# Side-chain recognition between a minibinder and an ImmA/IrrE metallo-endopeptidase

The target was a metallo-endopeptidase of the ImmA/IrrE family, or possibly one domain of it. Its site consisted of several strands and their neighbouring loops, where hydrophobic side chains lay among charged, mostly acidic ones.

Target sequence: MNVKTLVETYKTANPFTLADNLGIEYHYVDFPDKLKGRIVVDDEEPIILLNESIKETPMKYFVMGHELKHALDHSDLLGYYSLCYGGKGKLEREANDFAEELMYYFQKEIA

Starting minibinder, 69 residues: NSFKGFDPEVYEKVKEFIREELKKNGYVRVDDLMDFMFKNGVTSARDIIKYLKNFKAIVEEIEEEERLQ

The predicted pose of the binder on its target:
């Protein structure tokens, strides 16, 4: 589902509200390294993990948008984790592009 | 009986893994920690999340133990 359709369907670009509407669980955790976000899969259901370190920063919105793309379209990734935020490869570019576009709508929403 | 809400045997294995990684590398990679947990029977995302939420507390226990020995 593309960003425009998602925003129109749920009437928000807030990635946390979108995750709630989509039934996608998320948690803040203490990552042992500087990783900002990751997905894990439980019984074929993606769960988004966010580093506690970004919770009080506006960066959480971009990171959540990035992980939301992985949860929606990349949840068939192996095991307990997704590709790193800002990383390499086609899937990371897709997640960054999704997050950038989502933040474009979100910034207009909160302005 | 769960220890701090964890399986005590598994908790000690995870804590020892963290101790060894900190000793060897000075840091712990999240992917290595998650892989270790999975291989040692922590296979539900909920249980993995619980350990990650407590990572700092576990490190503090390790540091206190190293200081007191």
């Amino acid at each position: 589902m593309n960003v425009k359709t998602l925003v129109e369907t749920y009437k928000t670009a807030n990635p946390f509200t979108l995750a709630d509407n989509l039934g996608i669980e998320y948690h803040y955790v203490d990552f042992p390294d500087k990783l900002k976000g990751r997905i894990v899969v439980d019984d074929e259901e993606p769960i988004i993990l966010l580093n506690e370190s970004i919770k009080e920063t506006p960066m959480k919105y971009f990171v959540m948008g990035h992980e939301l793309k992985h949860a929606l379209d990349h949840s068939d990734l192996l095991g307990y984790y997704s590709l790193c935020y800002g990383g390499k490869g086609k899937l990371e570019r897709e997640a960054n592009d999704f997050a950038e576009e989502l933040m474009y709508y979100f910034q207009k929403e909160i302005a | 009986n769960s220890f701090k809400g964890f399986d005590p045997e598994v908790y000690e294995k995870v804590k020892e893994f963290i101790r060894e990684e900190l000793k060897k590398n000075g840091y712990v990679r999240v992917d290595d920690l998650m892989d270790f947990m999975f291989k040692n029977g922590v296979t539900s995302a909920r249980d993995i999340i619980k350990y990650l939420k407590n990572f700092k507390a576990i490190v503090e226990e390790i540091e206190e133990e190293e200081r007191l020995q």

All structures and binding outcomes described here came from a predictive model, and none was measured.

At the start, binder V28, V30 and F55 gathered around P32 in a target loop. Binder A45, I49, L52 and K53, all in helix 3, lay against the target's strands, while M34, F38 and I48 reached target Y80 or Y81. Each step below was compared with the parent, the best design up to that point.

## 1. F38L/K53L

The double substitution F38L/K53L made the design less likely to bind, by the model. In the parent, F38 of helix 2 rested on target Y80, while K53 of helix 3 hydrogen-bonded to target H27 and lay against both H27 and V29. The variant could not be placed reliably. A leucine side chain cannot form that hydrogen bond, which may have mattered, but the two substitutions were not separated. Neither was kept.

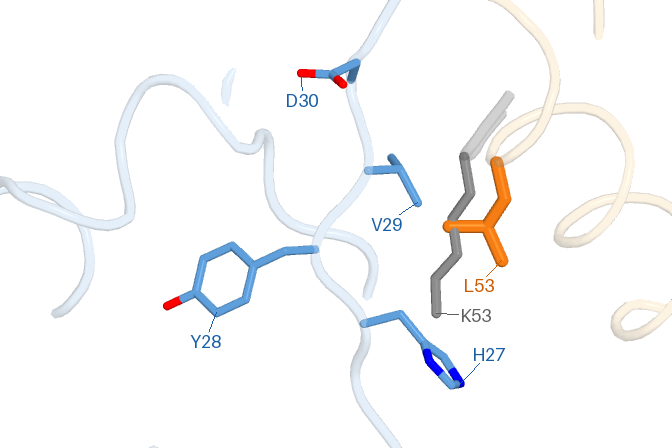
K53L beside target H27, Y28, V29 and D30, with the old side chain gray, the new one orange and target residues blue. Only one of the repeated predictions is pictured each time, with dashes for its possible hydrogen bonds; a bond that most other predictions lack is treated as absent in the text.

## 2. V28T

V28T was predicted to destabilize the complex and was dropped. The valine, in a binder loop, had packed against target P32, and the model found no dependable binding position for the variant. Threonine has nearly the shape of valine with a hydroxyl in place of a methyl, so added polarity beside the nonpolar proline ring was a plausible cause.

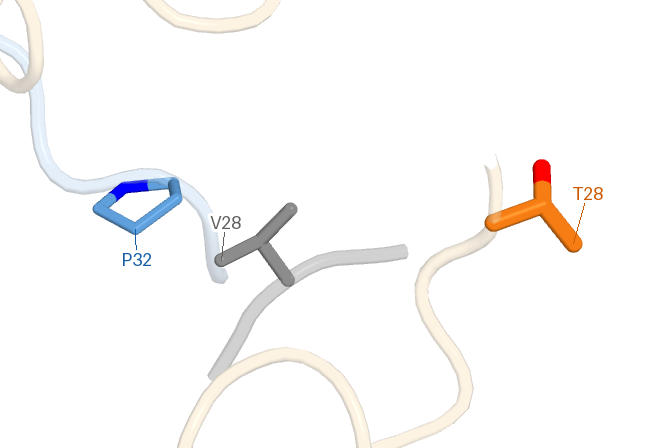
V28T near target P32, with the variant laid onto the parent's pose.

## 3. F55Y

F55Y was predicted to stabilize the complex, and the variant became the parent. Both rings at this helix 3 position lay against target P32, while elsewhere binder M34 lost its contact with target Y81. Aromatic faces pair well with proline, and tyrosine preserves that face while adding a polar edge. No new contact explained the gain.

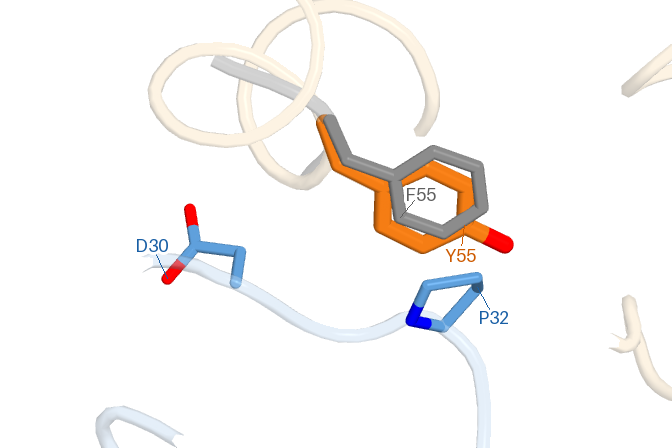
F55Y with target D30 and P32.

## 4. R29K

With R29K, the modelled likelihood of binding stayed about the same, and the parent was retained. Arginine and lysine at this binder loop position both only grazed target P32 and D33. Exchanging one long cation for another at the margin of the interface presumably altered little.

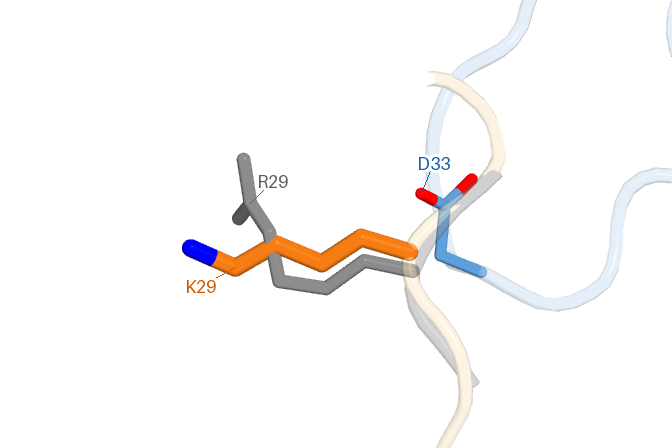
R29K near target D33.

## 5. V28Q

By the model, V28Q left the design far less likely to bind, and it was discarded. The parent's loop valine sat against target P32, whereas the variant had no trustworthy placement from which to read contacts. Glutamine is polar like threonine, but also longer and more flexible. The two results suggested that this position called for a compact, nonpolar side chain.

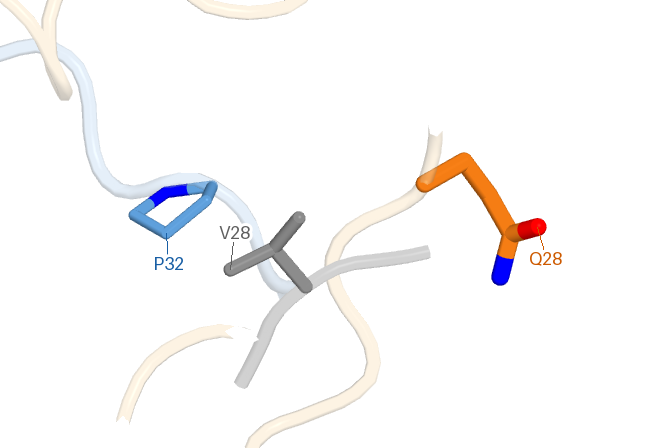
V28Q beside target P32, with the variant superimposed on the parent's pose.

## 6. I48Y

I48Y had no clear effect on the predicted stability of the complex and was not carried forward. In this parent, I48 of helix 3 no longer touched the target consistently, and neither did the larger tyrosine. Binder M34 gained a contact with target R38 while binder V30 lost one with target L35, shifts that may have offset each other.

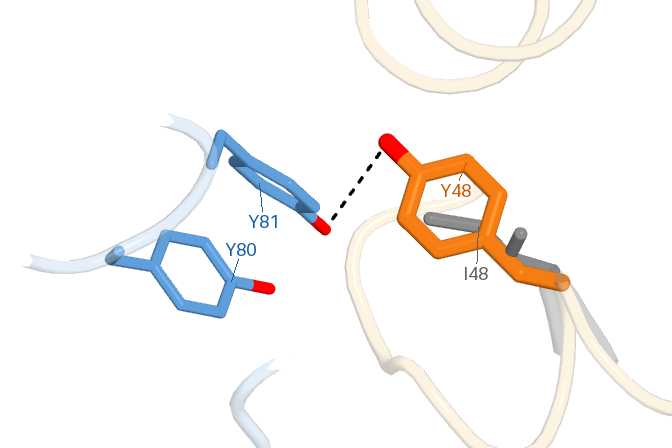
I48Y with target Y80 and Y81.

## 7. K56H

The K56H variant was about as likely to bind as the parent, by the model, so lysine stayed. In helix 3, the lysine leaned on target D30, and histidine kept that contact while adding a hydrogen bond. However, binder L52 lost both its packing against target V29 and its backbone hydrogen bond with target D30. The new bond appeared to come at the expense of interactions one helical turn away.

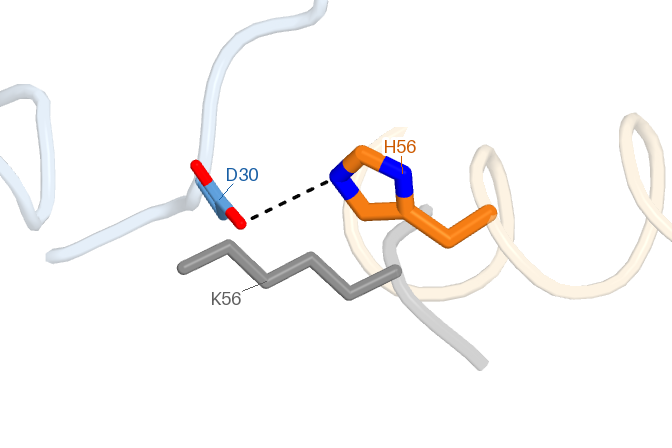
K56H next to target D30.

## 8. F38R

F38R made binding more likely, by the model, and was carried forward. The helix 2 phenylalanine had by then settled against target Y81, whereas the arginine merely brushed target V40, so direct contacts did not account for the result. A cation may have suited the generally acidic surroundings, or tolerated exposure to water better than an aromatic ring.

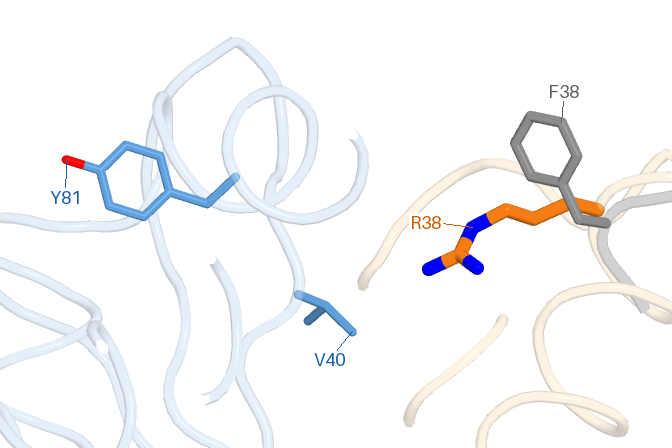
Binder substitution F38R with target V40 and Y81.

## 9. R29E/V30A

Together, R29E/V30A were predicted to stabilize the complex, and both entered the parent. Glutamate at binder loop position 29 remained as peripheral to target P32 and D33 as arginine had been. In helix 2, binder V30 had packed against target P32 and D33; alanine instead met F31, P32 and L35, preserving the backbone hydrogen bond to D33. Binder L33 also gained contact with target P32, and binder L52 with target F31. The smaller side chain may have let the target loop sit closer, although neither substitution was tested alone.

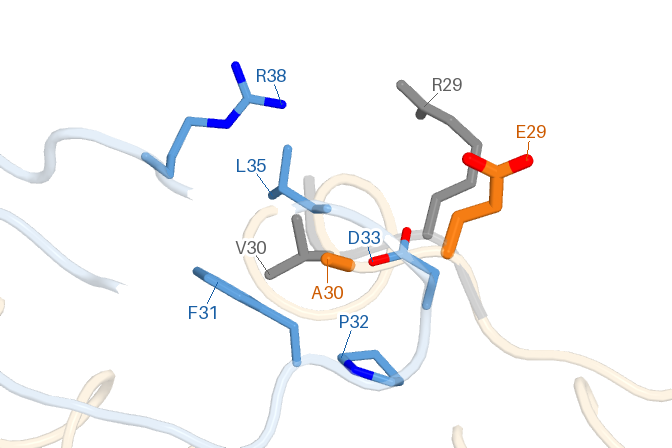
R29E/V30A with target F31, P32, D33, L35 and R38.

## 10. S44T

Predicted stability was essentially unchanged by S44T, which was not adopted. Serine and threonine in this binder loop each made only glancing contact with target D42. The hydroxyl was conserved, and the extra methyl apparently found nothing useful to cover.

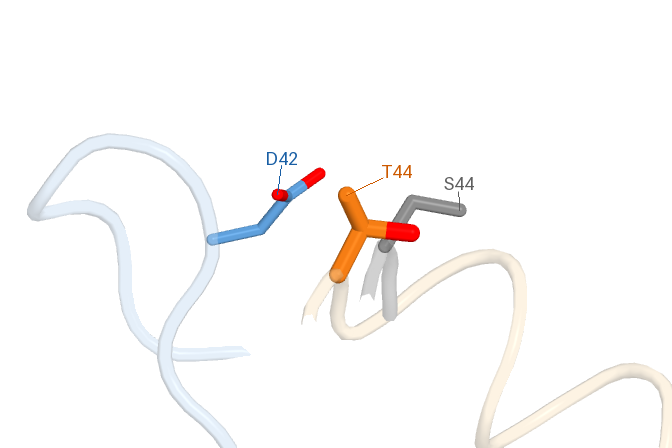
S44T near target D42.

## 11. K56G

The model judged the K56G variant less likely to bind, and the parent stood. Glycine made a backbone hydrogen bond to target D30 but gave up the lysine's packing against that residue. Since histidine had kept this packing and been tolerated, having a side chain here probably mattered more than its identity. Glycine's flexibility may also have loosened helix 3.

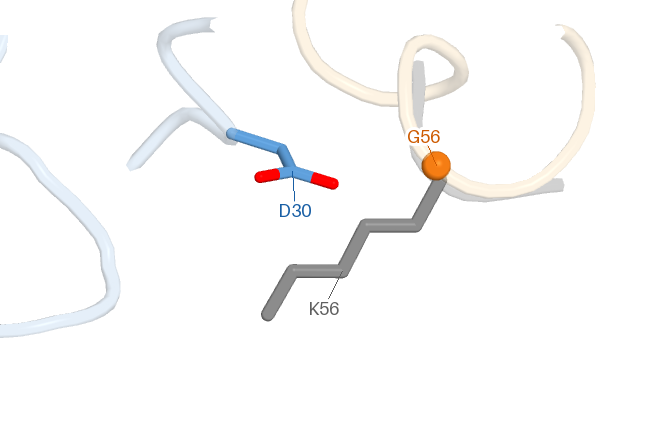
K56G beside target D30.

## 12. L52Y

L52Y was predicted neither to stabilize nor to destabilize the complex appreciably, and leucine remained. From helix 3, the leucine contacted target V29 and F31 and shared a backbone hydrogen bond with target D30. Tyrosine retained these and extended to target P32 and L49. Meanwhile, binder M34 picked up target V40, and binder L33 lost target P32. The site thus had room for a larger ring, but its wider reach may have partly replaced a neighbour's contribution.

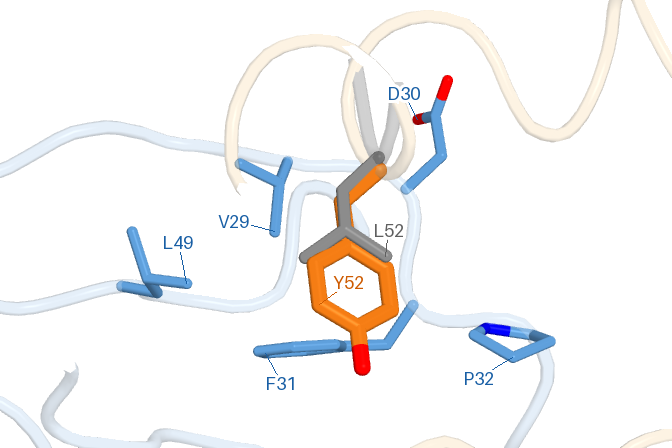
L52Y among target V29, D30, F31, P32 and L49.

## 13. L33V

L33V lowered the modelled likelihood of binding and was set aside. The helix 2 leucine had rested against target P32, which the shorter valine scarcely reached. Lost reach was one likely cause, with no larger neighbour to compensate as tyrosine may have done in step 12. Valine's branching close to the backbone also suits helices less well.

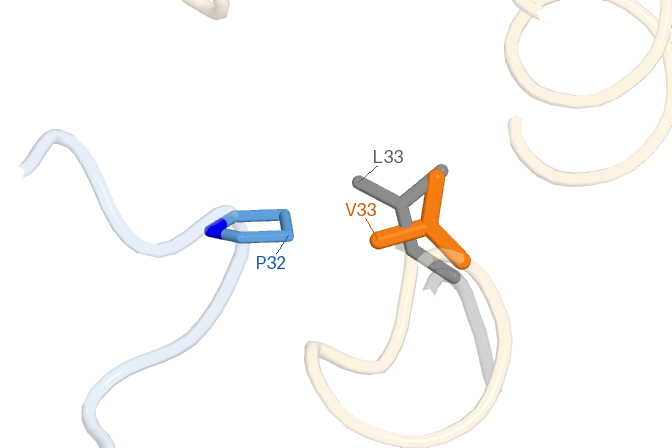
L33V with target P32.

## 14. D31E

After D31E, the complex was predicted to be about as stable as before, so aspartate was kept. Either acid at this helix 2 position formed a salt bridge with target R38, and glutamate also lay along the arginine. The charge pairing seemed to matter more than the length of the side chain supplying it.

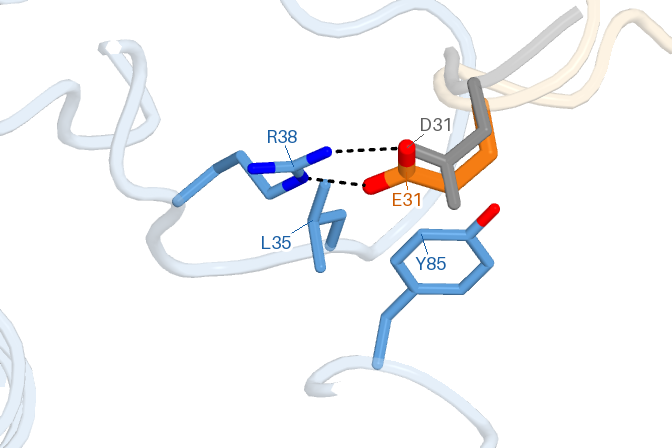
D31E with target L35, R38 and Y85.

## 15. I48L

I48L gave a design more likely to bind, by the model, and this became the parent. Isoleucine had made no persistent target contact, leucine only skimmed target V40 and L49, and binder L52 lost its contact with target F31. These changes offered little explanation. Leucine favors a helical backbone more than either isoleucine or the tyrosine tried earlier, so the benefit may have arisen within helix 3.

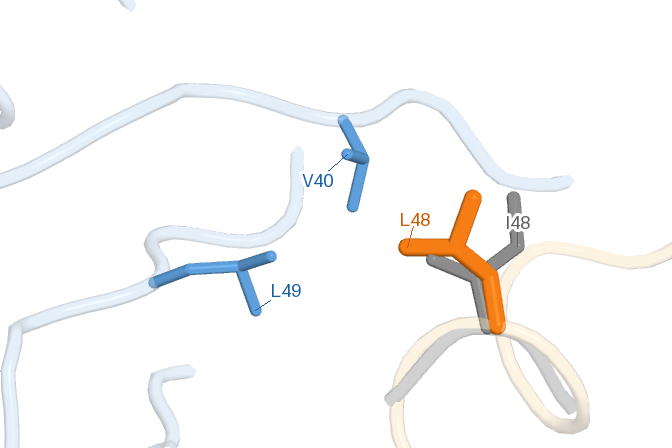
I48L near target V40 and L49.

## 16. A45K

A45K was predicted to destabilize the complex severely and was rejected. The alanine, early in helix 3, had fitted against target D42. Lysine touched target V40, D42 and I47, formed a salt bridge with D42 and hydrogen-bonded to the backbone of target E45. However, binder R46 lost the salt bridge it made with D42 in the parent. The lysine may have taken its neighbour's partner while crowding a close approach between helix and strand, costs that its added contacts did not repay.

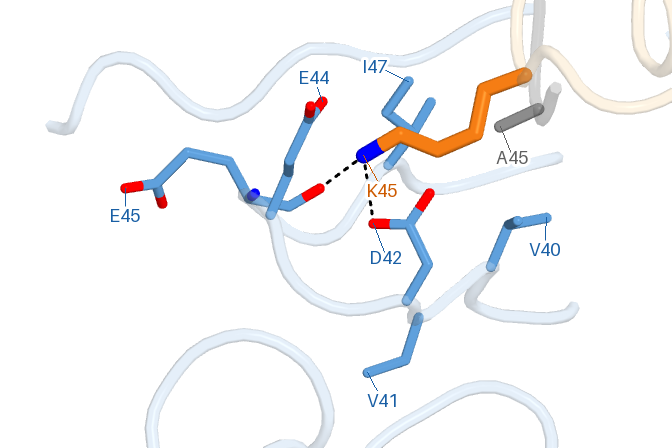
A45K among target V40, V41, D42, E44, E45 and I47.

## 17. T43K

T43K left the design about equally likely to bind, by the model, and was not retained. Neither threonine nor lysine at this binder loop position engaged the target in a lasting way. The added charge was presumably too remote from the target's acids to matter.

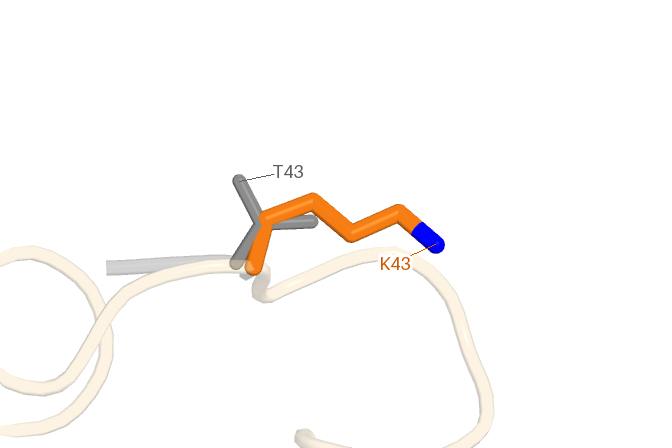
T43K, with no target residue close enough to be drawn.

## 18. F17Y

For F17Y, the model predicted no appreciable change in the stability of the complex, and the parent stayed. This position lay in helix 1, away from the interface, and neither ring held a target contact. The same exchange had been favored at binder position 55, illustrating how the value of a substitution depended on its surroundings.

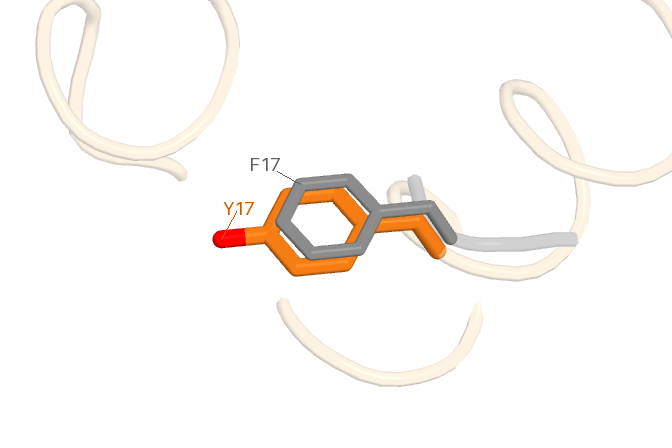
F17Y, with no target residue within drawing range.

## The resulting design

The best design overall emerged from step 15 and carried R29E/V30A/F38R/I48L/F55Y. By the model, it was far more likely to bind than the starting design, and its interface was predicted with confidence.

Final sequence: NSFKGFDPEVYEKVKEFIREELKKNGYVEADDLMDFMRKNGVTSARDLIKYLKNYKAIVEEIEEEERLQ

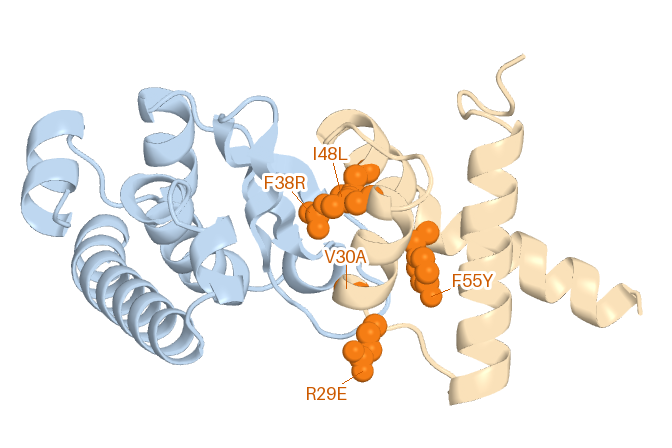
The whole final complex, with the target pale blue, the binder pale orange and side chains that differ from the start shown as orange spheres.

## What the target wanted from a binder

The predictions favored a largely nonpolar enclosure for target P32, built from binder V28, A30, L33 and Y55. This meant a compact hydrophobe at 28, leucine's reach at 33 and tyrosine at 55. Alanine at 30, with its backbone hydrogen bond to target D33, was favored in combination with binder E29.

Along the strands, the preferred design placed binder I49 against target H27, I47 and L49, binder L52 against target V29, and binder K53 in a hydrogen bond with target H27. Target D30 took a backbone hydrogen bond from binder L52 and packing from position 56, where lysine or histidine served. Salt bridges joined an acid at binder position 31 to target R38, and binder R46 to target E25 and D42, with a small alanine preferred at neighbouring position 45. Arginine at binder position 38 and leucine at 48 were also favored, despite little direct contact.

The predictions argued against polar residues at binder position 28, valine at 33, lysine at 45, glycine at 56 and the pair F38L/K53L. Extra contacts brought no predicted gain at positions 45, 52 or 56, where each time another binder residue lost an interaction of its own.